The target was a zinc finger CHCC-type domain-containing protein, possibly a single domain of it. Its binding site comprised short strands and the adjoining loops.

Target sequence: MTQAIIELLAKDLNPQGGVFCPSPKADMKIWNTHPKVYLDVAHTGEAKCPYCGTVYRLKAGEVVRAGH

Starting antibody Fv: VH: EVQLVQSGAEVKKPGSSVKVSCKASGYTFNKLVVSWVRQAPGQGLEWMGVIITSRGLTNYAQKFQGRVTITADESTSTAYMELSSLRSEDTAVYYCARNVFEDGEPMIYWGQGTLVTVSS VL: NFMLTQPHSVSESPGKTVTISCTRSSGNILDSWIQWYQQRPGSAPTTVIYENDKRPSGVPDRFSGSIDSSSNSASLTISGLKTEDEADYYCQSIDASLLIEVFGGGTKLTVL

Predicted starting complex, target first:
């Protein structure tokens, strides 16, 4: 089963360091098939949606407010 | 117009099982995310569990672990909820619910409900 | 995992405004995506608010939703109350880390 991966820039995260799934860029079928949920990305650099399996991952080199 | 149509009311004896179906009418999806929620007389909505067919995954509320089994048939867009070892406190209306994206809006649709009465 | 707490009942006169609260017990309400459902006697629930503050087509604009981060709560506000608004109201969200759905206990609205 092929897992969708969405790479994120730091600016794509909300102030708490997360995103919602489905994303605005999601396939309409995927969006139509599960409830919208909040996923914490900032703590580990990625999160996986429990409904659709989409992985949201910070792009290599992105830094989320580390020290400032 | 999408409707979720559930199987009819059932009267059951304690210790038996019930299996309720929930089918999308007028539109077929080949991937299902379906939640089951029940409501005892005079009580609130109680989440029972969810099935996610694209991931081969079910998850159940702790209260129902070991008694509930949720399954689905993608080819007919039908989900099923089976509750075993029935007791009188399982008397409730059982609902299925799922998200449907309609005209640019994410909507949650509910089935009409299935009354299950458990009596001796 | 968190709970959503609602008042058991509220009442108000026709033409007035009522607010039903939904308080999240732990974690941050801003991480929630709150739905509100209306359930009339003998009927299945229907959506009156989704995604915190949005109305589905066909829901009157006298229904509104809001979030208050200082009290860690969501609110459903119904202005211009009509007798047809008499129903039970439930808030709902998802705990994605546990893959569970959380419902508030429900609020019975009486229109006197």
């Amino acid at each position: 089963m092929t897992q969708a991966i969405i790479e994120l820039l730091a600016k794509d995260l909300n102030p708490q360091g997360g995103v919602f799934c489905p994303s605005p860029k999601a396939d309409m079928k995927i969006w139509n098939t599960h409830p919208k949920v909040y996923l914490d990305v900032a703590h580990t650099g990625e999160a996986k949606c429990p409904y659709c399996g989409t992985v949201y991952r910070l792009k290599a080199g992105e830094v989320v407010r580390a020290g400032h | 117009e999408v409707q979720l149509v559930q199987s009819g009311a059932e009267v059951k004896k304690p210790g038996s099982s019930v299996k309720v179906s929930c089918k999308a009418s007028g539109y077929t999806f080949n991937k299902l995310v379906v939640s089951w929620v029940r409501q005892a007389p005079g009580q609130g909505l109680e989440w029972m569990g969810v099935i996610i067919t694209s991931r081969g995954l079910t998850n159940y509320a702790q209260k129902f672990q070991g008694r509930v089994t949720i399954t689905a048939d993608e080819s007919t867009s039908t989900a099923y909820m089976e509750l075993s070892s029935l007791r009188s406190e399982d008397t409730a209306v059982y609902y299925c619910a799922r998200n449907v994206f309609e005209d640019g809006e994410p909507m949650i649709y509910w089935g009409q409900g299935t009354l299950v009465t458990v009596s001796s | 995992n968190f709970m959503l707490t609602q008042p058991h009942s509220v009442s108000e006169s026709p033409g007035k405004t009522v607010t039903i609260s939904c308080t999240r017990s732990s974690g941050n309400i801003l991480d929630s995506w709150i739905q509100w459902y209306q359930q009339r006697p003998g009927s299945a629930p229907t959506t009156v608010i989704y995604e915190n503050d949005k109305r589905p087509s066909g829901v009157p604009d006298r229904f509104s939703g809001s979030i208050d981060s200082s009290s860690n709560s969501a609110s459903l506000t119904i202005s211009g109350l009509k007798t047809e608004d008499e129903a039970d109201y439930y808030c709902q969200s998802i705990d994605a880390s546990l893959l569970i759905e959380v419902f508030g206990g429900g609020t019975k609205l009486t229109v006197l």

Numbering is sequential along each chain, and binder residues are marked heavy or light. All structures were computational models, and all effects on binding were predicted from them rather than measured.

In the starting model, the heavy chain lay against the target's T33–P35 loop and C49–G53 turn. The light chain covered target F20 and P35–Y38 and also reached P50 and Y51. Each candidate was made from, and compared with, the best design up to that point, termed the working design.

Heavy V100L, in CDR-H3, was predicted to leave the binder about as potent as the starting design. Valine had no steady target contact, and the longer leucine only grazed target I30 and T33, apparently too lightly to matter. Valine was retained.

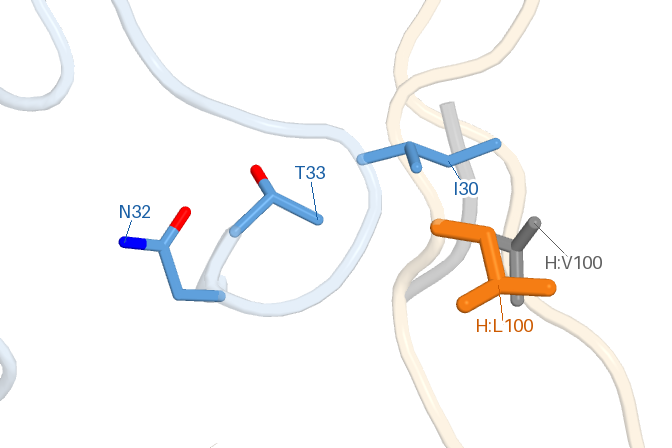
Heavy V100L near target I30, N32 and T33, with the old side chain gray, the new one orange and target residues blue. These views use one predicted model apiece and draw its polar contacts as dashes; the description keeps to bonds found in a majority of the models.

For heavy I52M, in CDR-H2, predicted binding moved in neither direction. Isoleucine rested against the ring of target Y51, whereas the more flexible methionine could not be placed reliably, so the contacts did not explain the tie. Isoleucine stayed.

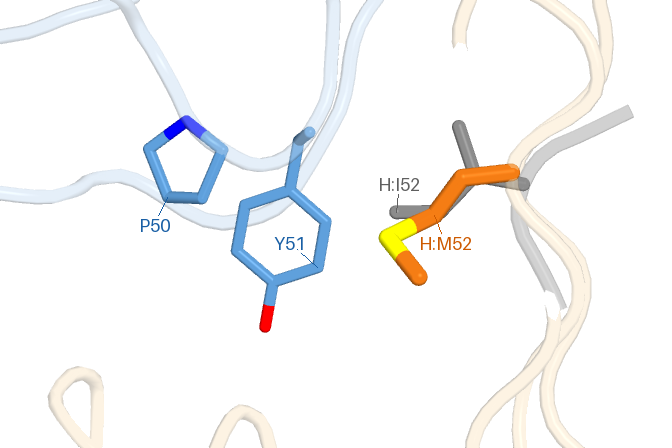
Heavy I52M beside target P50 and Y51.

With heavy F29S/N99Y, binding was predicted to improve, and this candidate became the working design. In CDR-H3, tyrosine kept the asparagine's contacts with target H34 and P35 and added T33, while heavy position 29, in CDR-H1, had no steady contact before or after. Elsewhere, light L30 gained target Q16 and light W33 gained target V37. A broad ring may cover this loop better than a short amide, but neither replacement was tested alone.

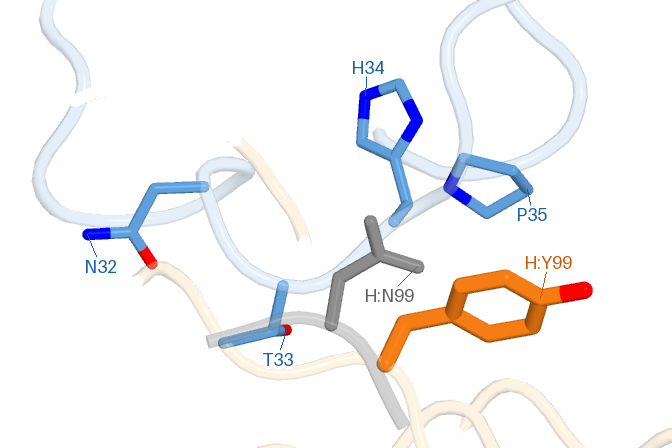
Heavy N99Y with target N32, T33, H34 and P35.

The heavy L57W variant was a much weaker predicted binder than the working design and was dropped. This CDR-H2 leucine only brushed target P50, and tryptophan had no well-defined placement. Losing so slight a contact seemed a less likely cause than difficulty accommodating the large indole.

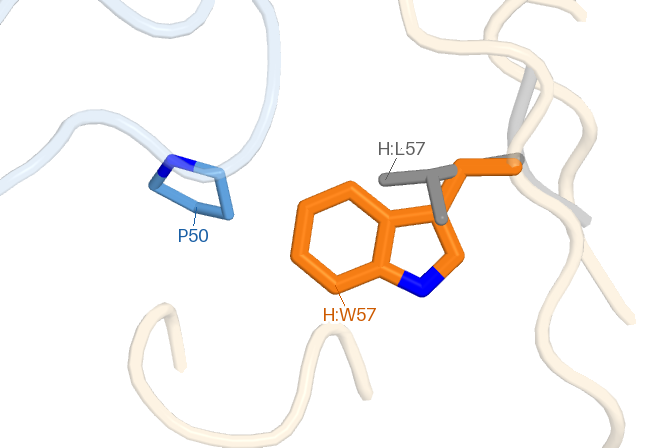
Heavy L57W near target P50.

Heavy R55I, also in CDR-H2, was expected to render the binder far less potent and was not kept. Although close to the like charge of target K48, arginine hydrogen-bonded to the backbone of target C49 and P50 and lay along Y51, C52 and G53. Isoleucine, whose position was uncertain, has no side-chain donor for such bonds, which probably contributed to the loss.

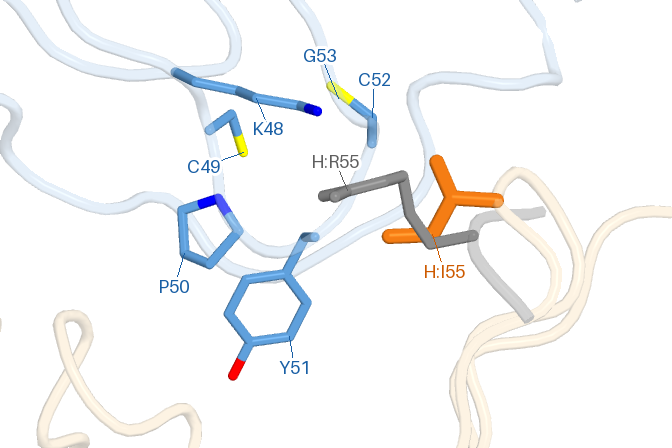
Heavy R55I beside target residues K48 through G53.

For light D31T, in CDR-L1, the predicted direction of binding was upward, and the replacement was carried forward. Aspartate had skimmed target Q16 and Y38, whereas threonine settled against both. Heavy R55 also gained packing against target P50. A neutral, methyl-bearing side chain plausibly suited the target's amide and aromatic ring better than a carboxylate, which is costly to strip of water.

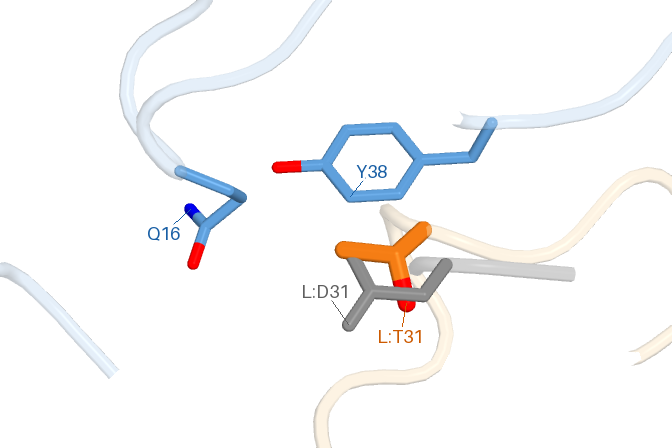
Light D31T with target Q16 and Y38.

Heavy V33M/R55M was predicted to compromise binding severely and was set aside. In CDR-H1, heavy M33 extended the valine's contact with target Y51 to H34 and P35. Heavy M55 still lay along target Y51, C52 and G53 but lacked the backbone hydrogen bonds and the P50 contact. That loss was a likely cause, although a cost from heavy M33 could not be excluded.

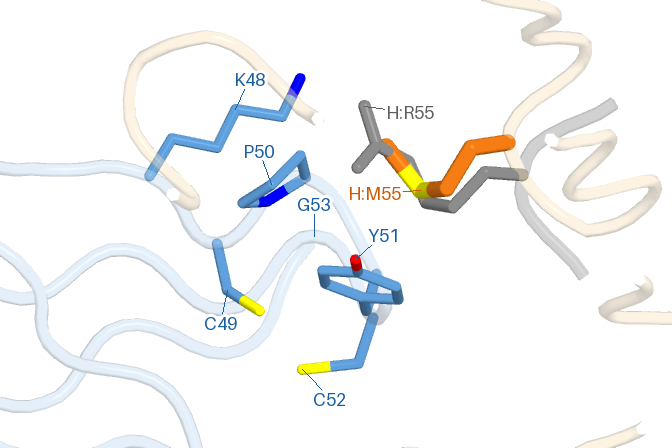
Heavy R55M beside target residues K48 through G53.

The heavy R55L variant was computed to be a weaker binder than the working design, so arginine remained. Leucine preserved contact with target Y51, C52 and G53 and removed the like charge near K48, but gave up the P50 packing and the bonds to the C49 and P50 backbone. Hydrogen bonding to this turn appeared to outweigh any repulsion.

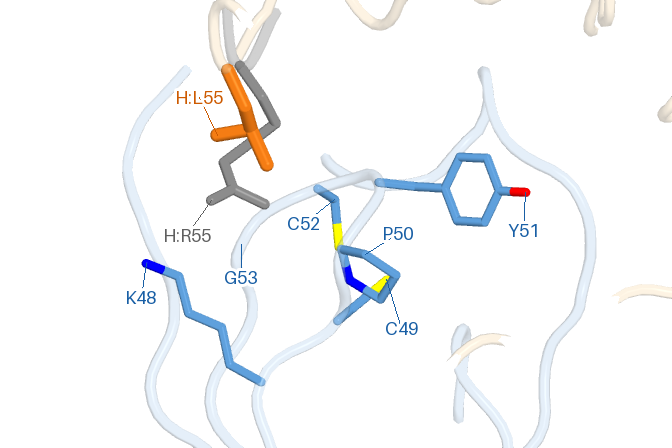
Heavy R55L beside target residues K48 through G53.

Heavy S29F/light A96R was predicted to make the binder far less potent and was discarded. In the working design, heavy S29 touched target W31, and light A96, in CDR-L3, sat against target V37 and P50. Neither new side chain could be positioned with confidence. A long, charged arginine may fit poorly on that nonpolar patch, but its effect was not isolated.

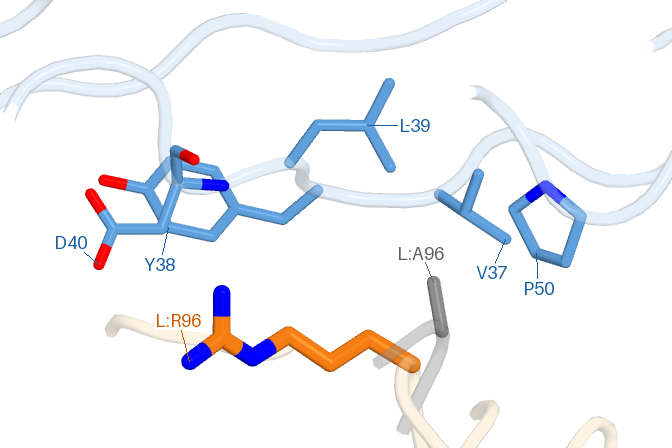
Light A96R with target V37, Y38, L39, D40 and P50.

Light W33Y, in CDR-L1, produced no clear shift in predicted binding and was not adopted. Tyrosine kept the tryptophan's contacts with target F20 and K36, lost V37 and formed a hydrogen bond to K36. The gain and loss may have offset each other.

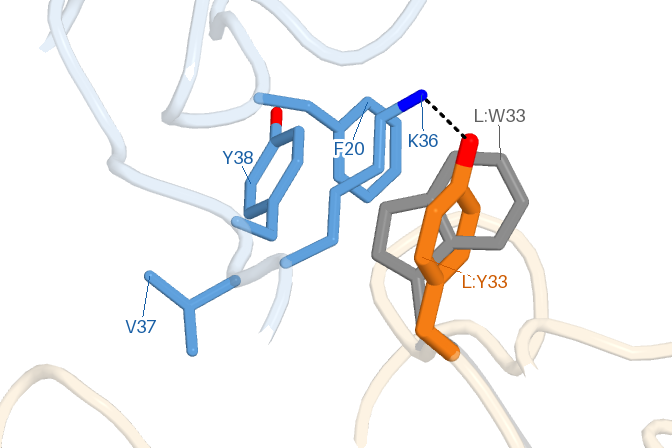
Light W33Y with target F20, K36, V37 and Y38.

With light T31V, modelled binding was essentially untouched, and threonine stayed. The similarly shaped valine held target Q16 and Y38 and added F20, while heavy F101 and heavy P106 reached target M28. These additions brought no evident benefit, and the threonine hydroxyl appeared dispensable.

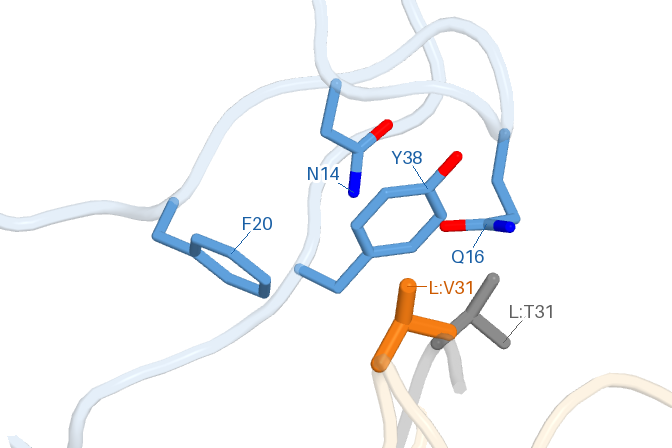
Light T31V with target N14, Q16, F20 and Y38.

The heavy F101E variant was about level with the working design in predicted binding and was not retained. Phenylalanine and glutamate both leaned on target T33, suggesting that this CDR-H3 contact did not require an aromatic ring.

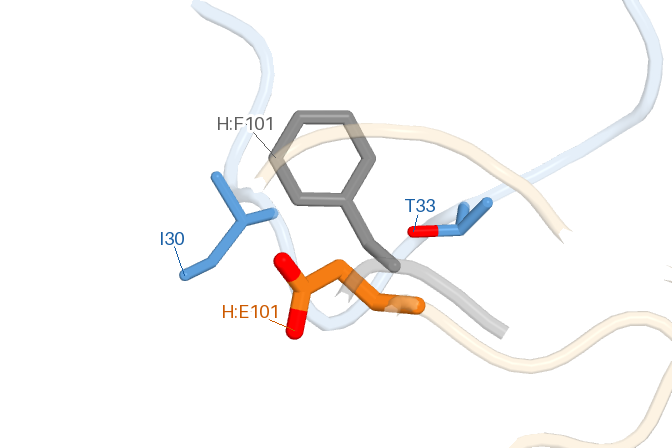
Heavy F101E near target I30 and T33.

Light E51Q/I94V was expected to leave the binder less potent and was rejected. In CDR-L2, glutamine still met target K36 but lacked the glutamate's complementary charge. In CDR-L3, valine kept the isoleucine's contacts with target P35, V37 and Y51 using a smaller surface. Heavy R55 also lost its packing against target P50. Weaker attraction, looser packing or both could have been responsible.

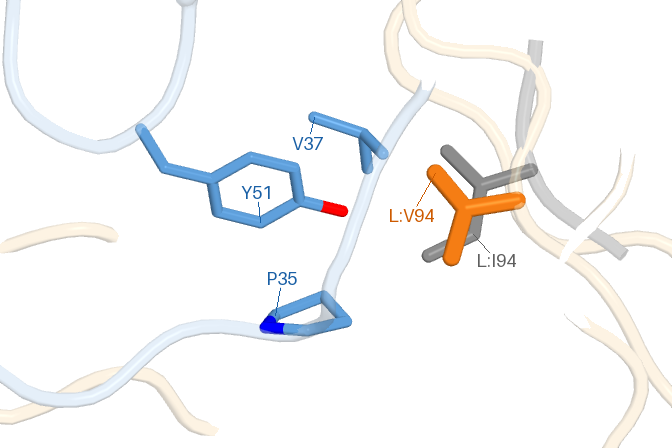
Light I94V with target P35, V37 and Y51.

For light W33L, predicted binding rose, and the replacement entered the working design. Leucine touched target F20, K36 and V37 just as tryptophan had, so the contacts alone did not explain the gain. A compact aliphatic group may have fitted this surface more comfortably than either aromatic residue.

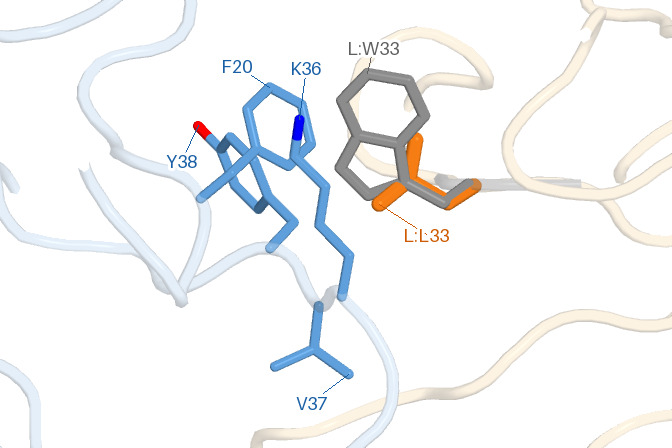
Light W33L with target F20, K36, V37 and Y38.

Heavy F101K/light T31N left computed binding about the same and was not carried forward. Lysine contacted target N32 in place of T33. Asparagine stayed against target Q16 and Y38 and hydrogen-bonded to N14 and Y38. Heavy Y99 also bonded to the target H34 backbone, and light N28 reached target Q16. The new hydrogen bonds may merely have replaced bonds to water.

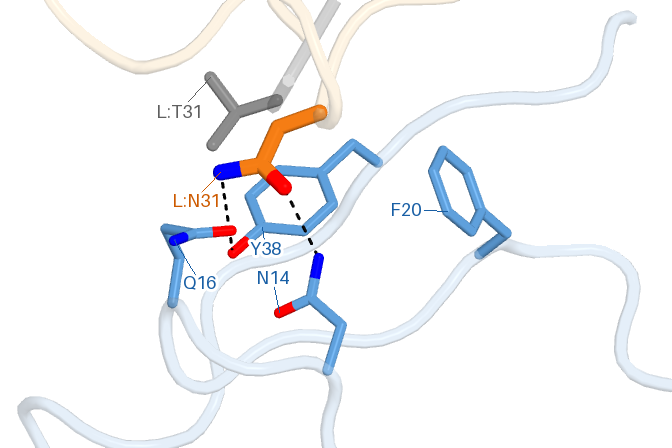
Light T31N with target N14, Q16, F20 and Y38.

The heavy L57F/light L33I variant was predicted to bind much like the working design, which was kept. Phenylalanine, like leucine, made only glancing contact with target P50, and isoleucine retained target F20 and K36 but lost V37. Heavy Y99 gained a bond to the target H34 backbone, and light K54 no longer lay near the like charge of target K36. These small changes may have balanced out.

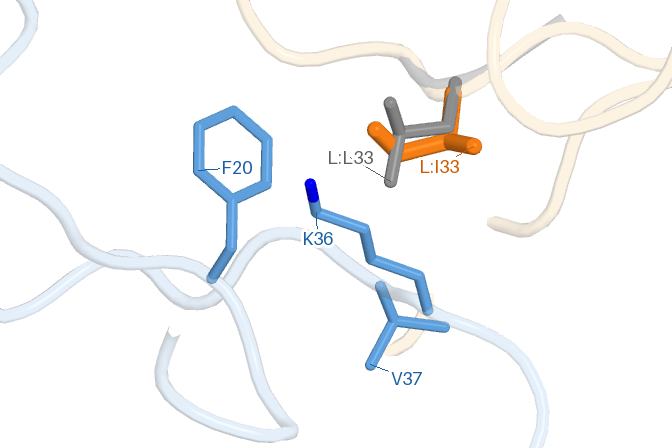
Light L33I with target F20, K36 and V37.

Heavy S29W was predicted to leave the binder about equally potent, and serine remained. Neither residue made steady target contact in this comparison, although heavy F101 gained contact with target W31. Tolerance of so large a size change suggested a peripheral position.

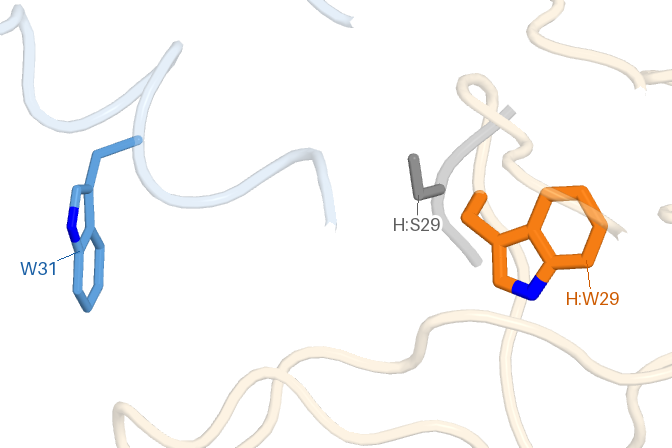
Heavy S29W near target W31.

The best design overall carried heavy F29S/N99Y and light D31T/W33L. It was predicted to bind far better than the starting design, with moderate confidence in the modelled interface.

Final sequence: VH: EVQLVQSGAEVKKPGSSVKVSCKASGYTSNKLVVSWVRQAPGQGLEWMGVIITSRGLTNYAQKFQGRVTITADESTSTAYMELSSLRSEDTAVYYCARYVFEDGEPMIYWGQGTLVTVSS VL: NFMLTQPHSVSESPGKTVTISCTRSSGNILTSLIQWYQQRPGSAPTTVIYENDKRPSGVPDRFSGSIDSSSNSASLTISGLKTEDEADYYCQSIDASLLIEVFGGGTKLTVL

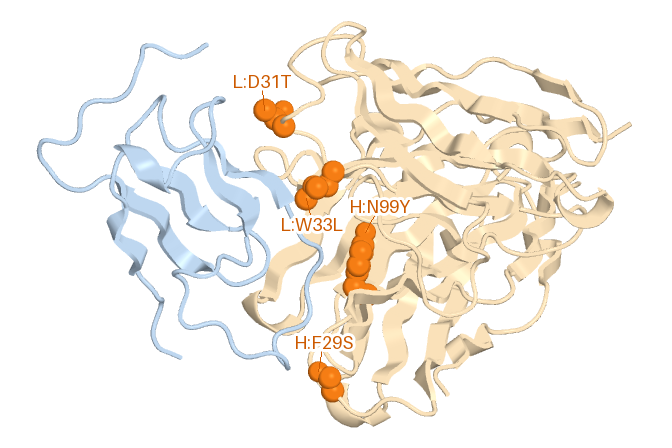
The final complex, with the target pale blue, the binder pale orange and side chains that differ from the start as orange spheres.

At the target's C49–G53 turn, the predictions favored arginine at heavy 55, which combined packing with backbone hydrogen bonds. Nonpolar heavy V33 and I52 and light I94 and L99 surrounded target Y51, and the small light A96 lay against target V37 and P50. In CDR-L1, the predictions favored a small neutral residue at light 31 against target Q16 and Y38, and an aliphatic one at light 33 against target F20, K36 and V37. Heavy Y99, over target P35, was favored as part of a pair, while heavy 29 and 101 tolerated varied side chains.

The predictions argued against hydrophobic replacements at heavy 55, tryptophan at heavy 57 and aspartate at light 31. Light A96R, E51Q and I94V also warranted caution, although each was assessed only in a pair. Added contacts or hydrogen bonds did not by themselves ensure stronger predicted binding.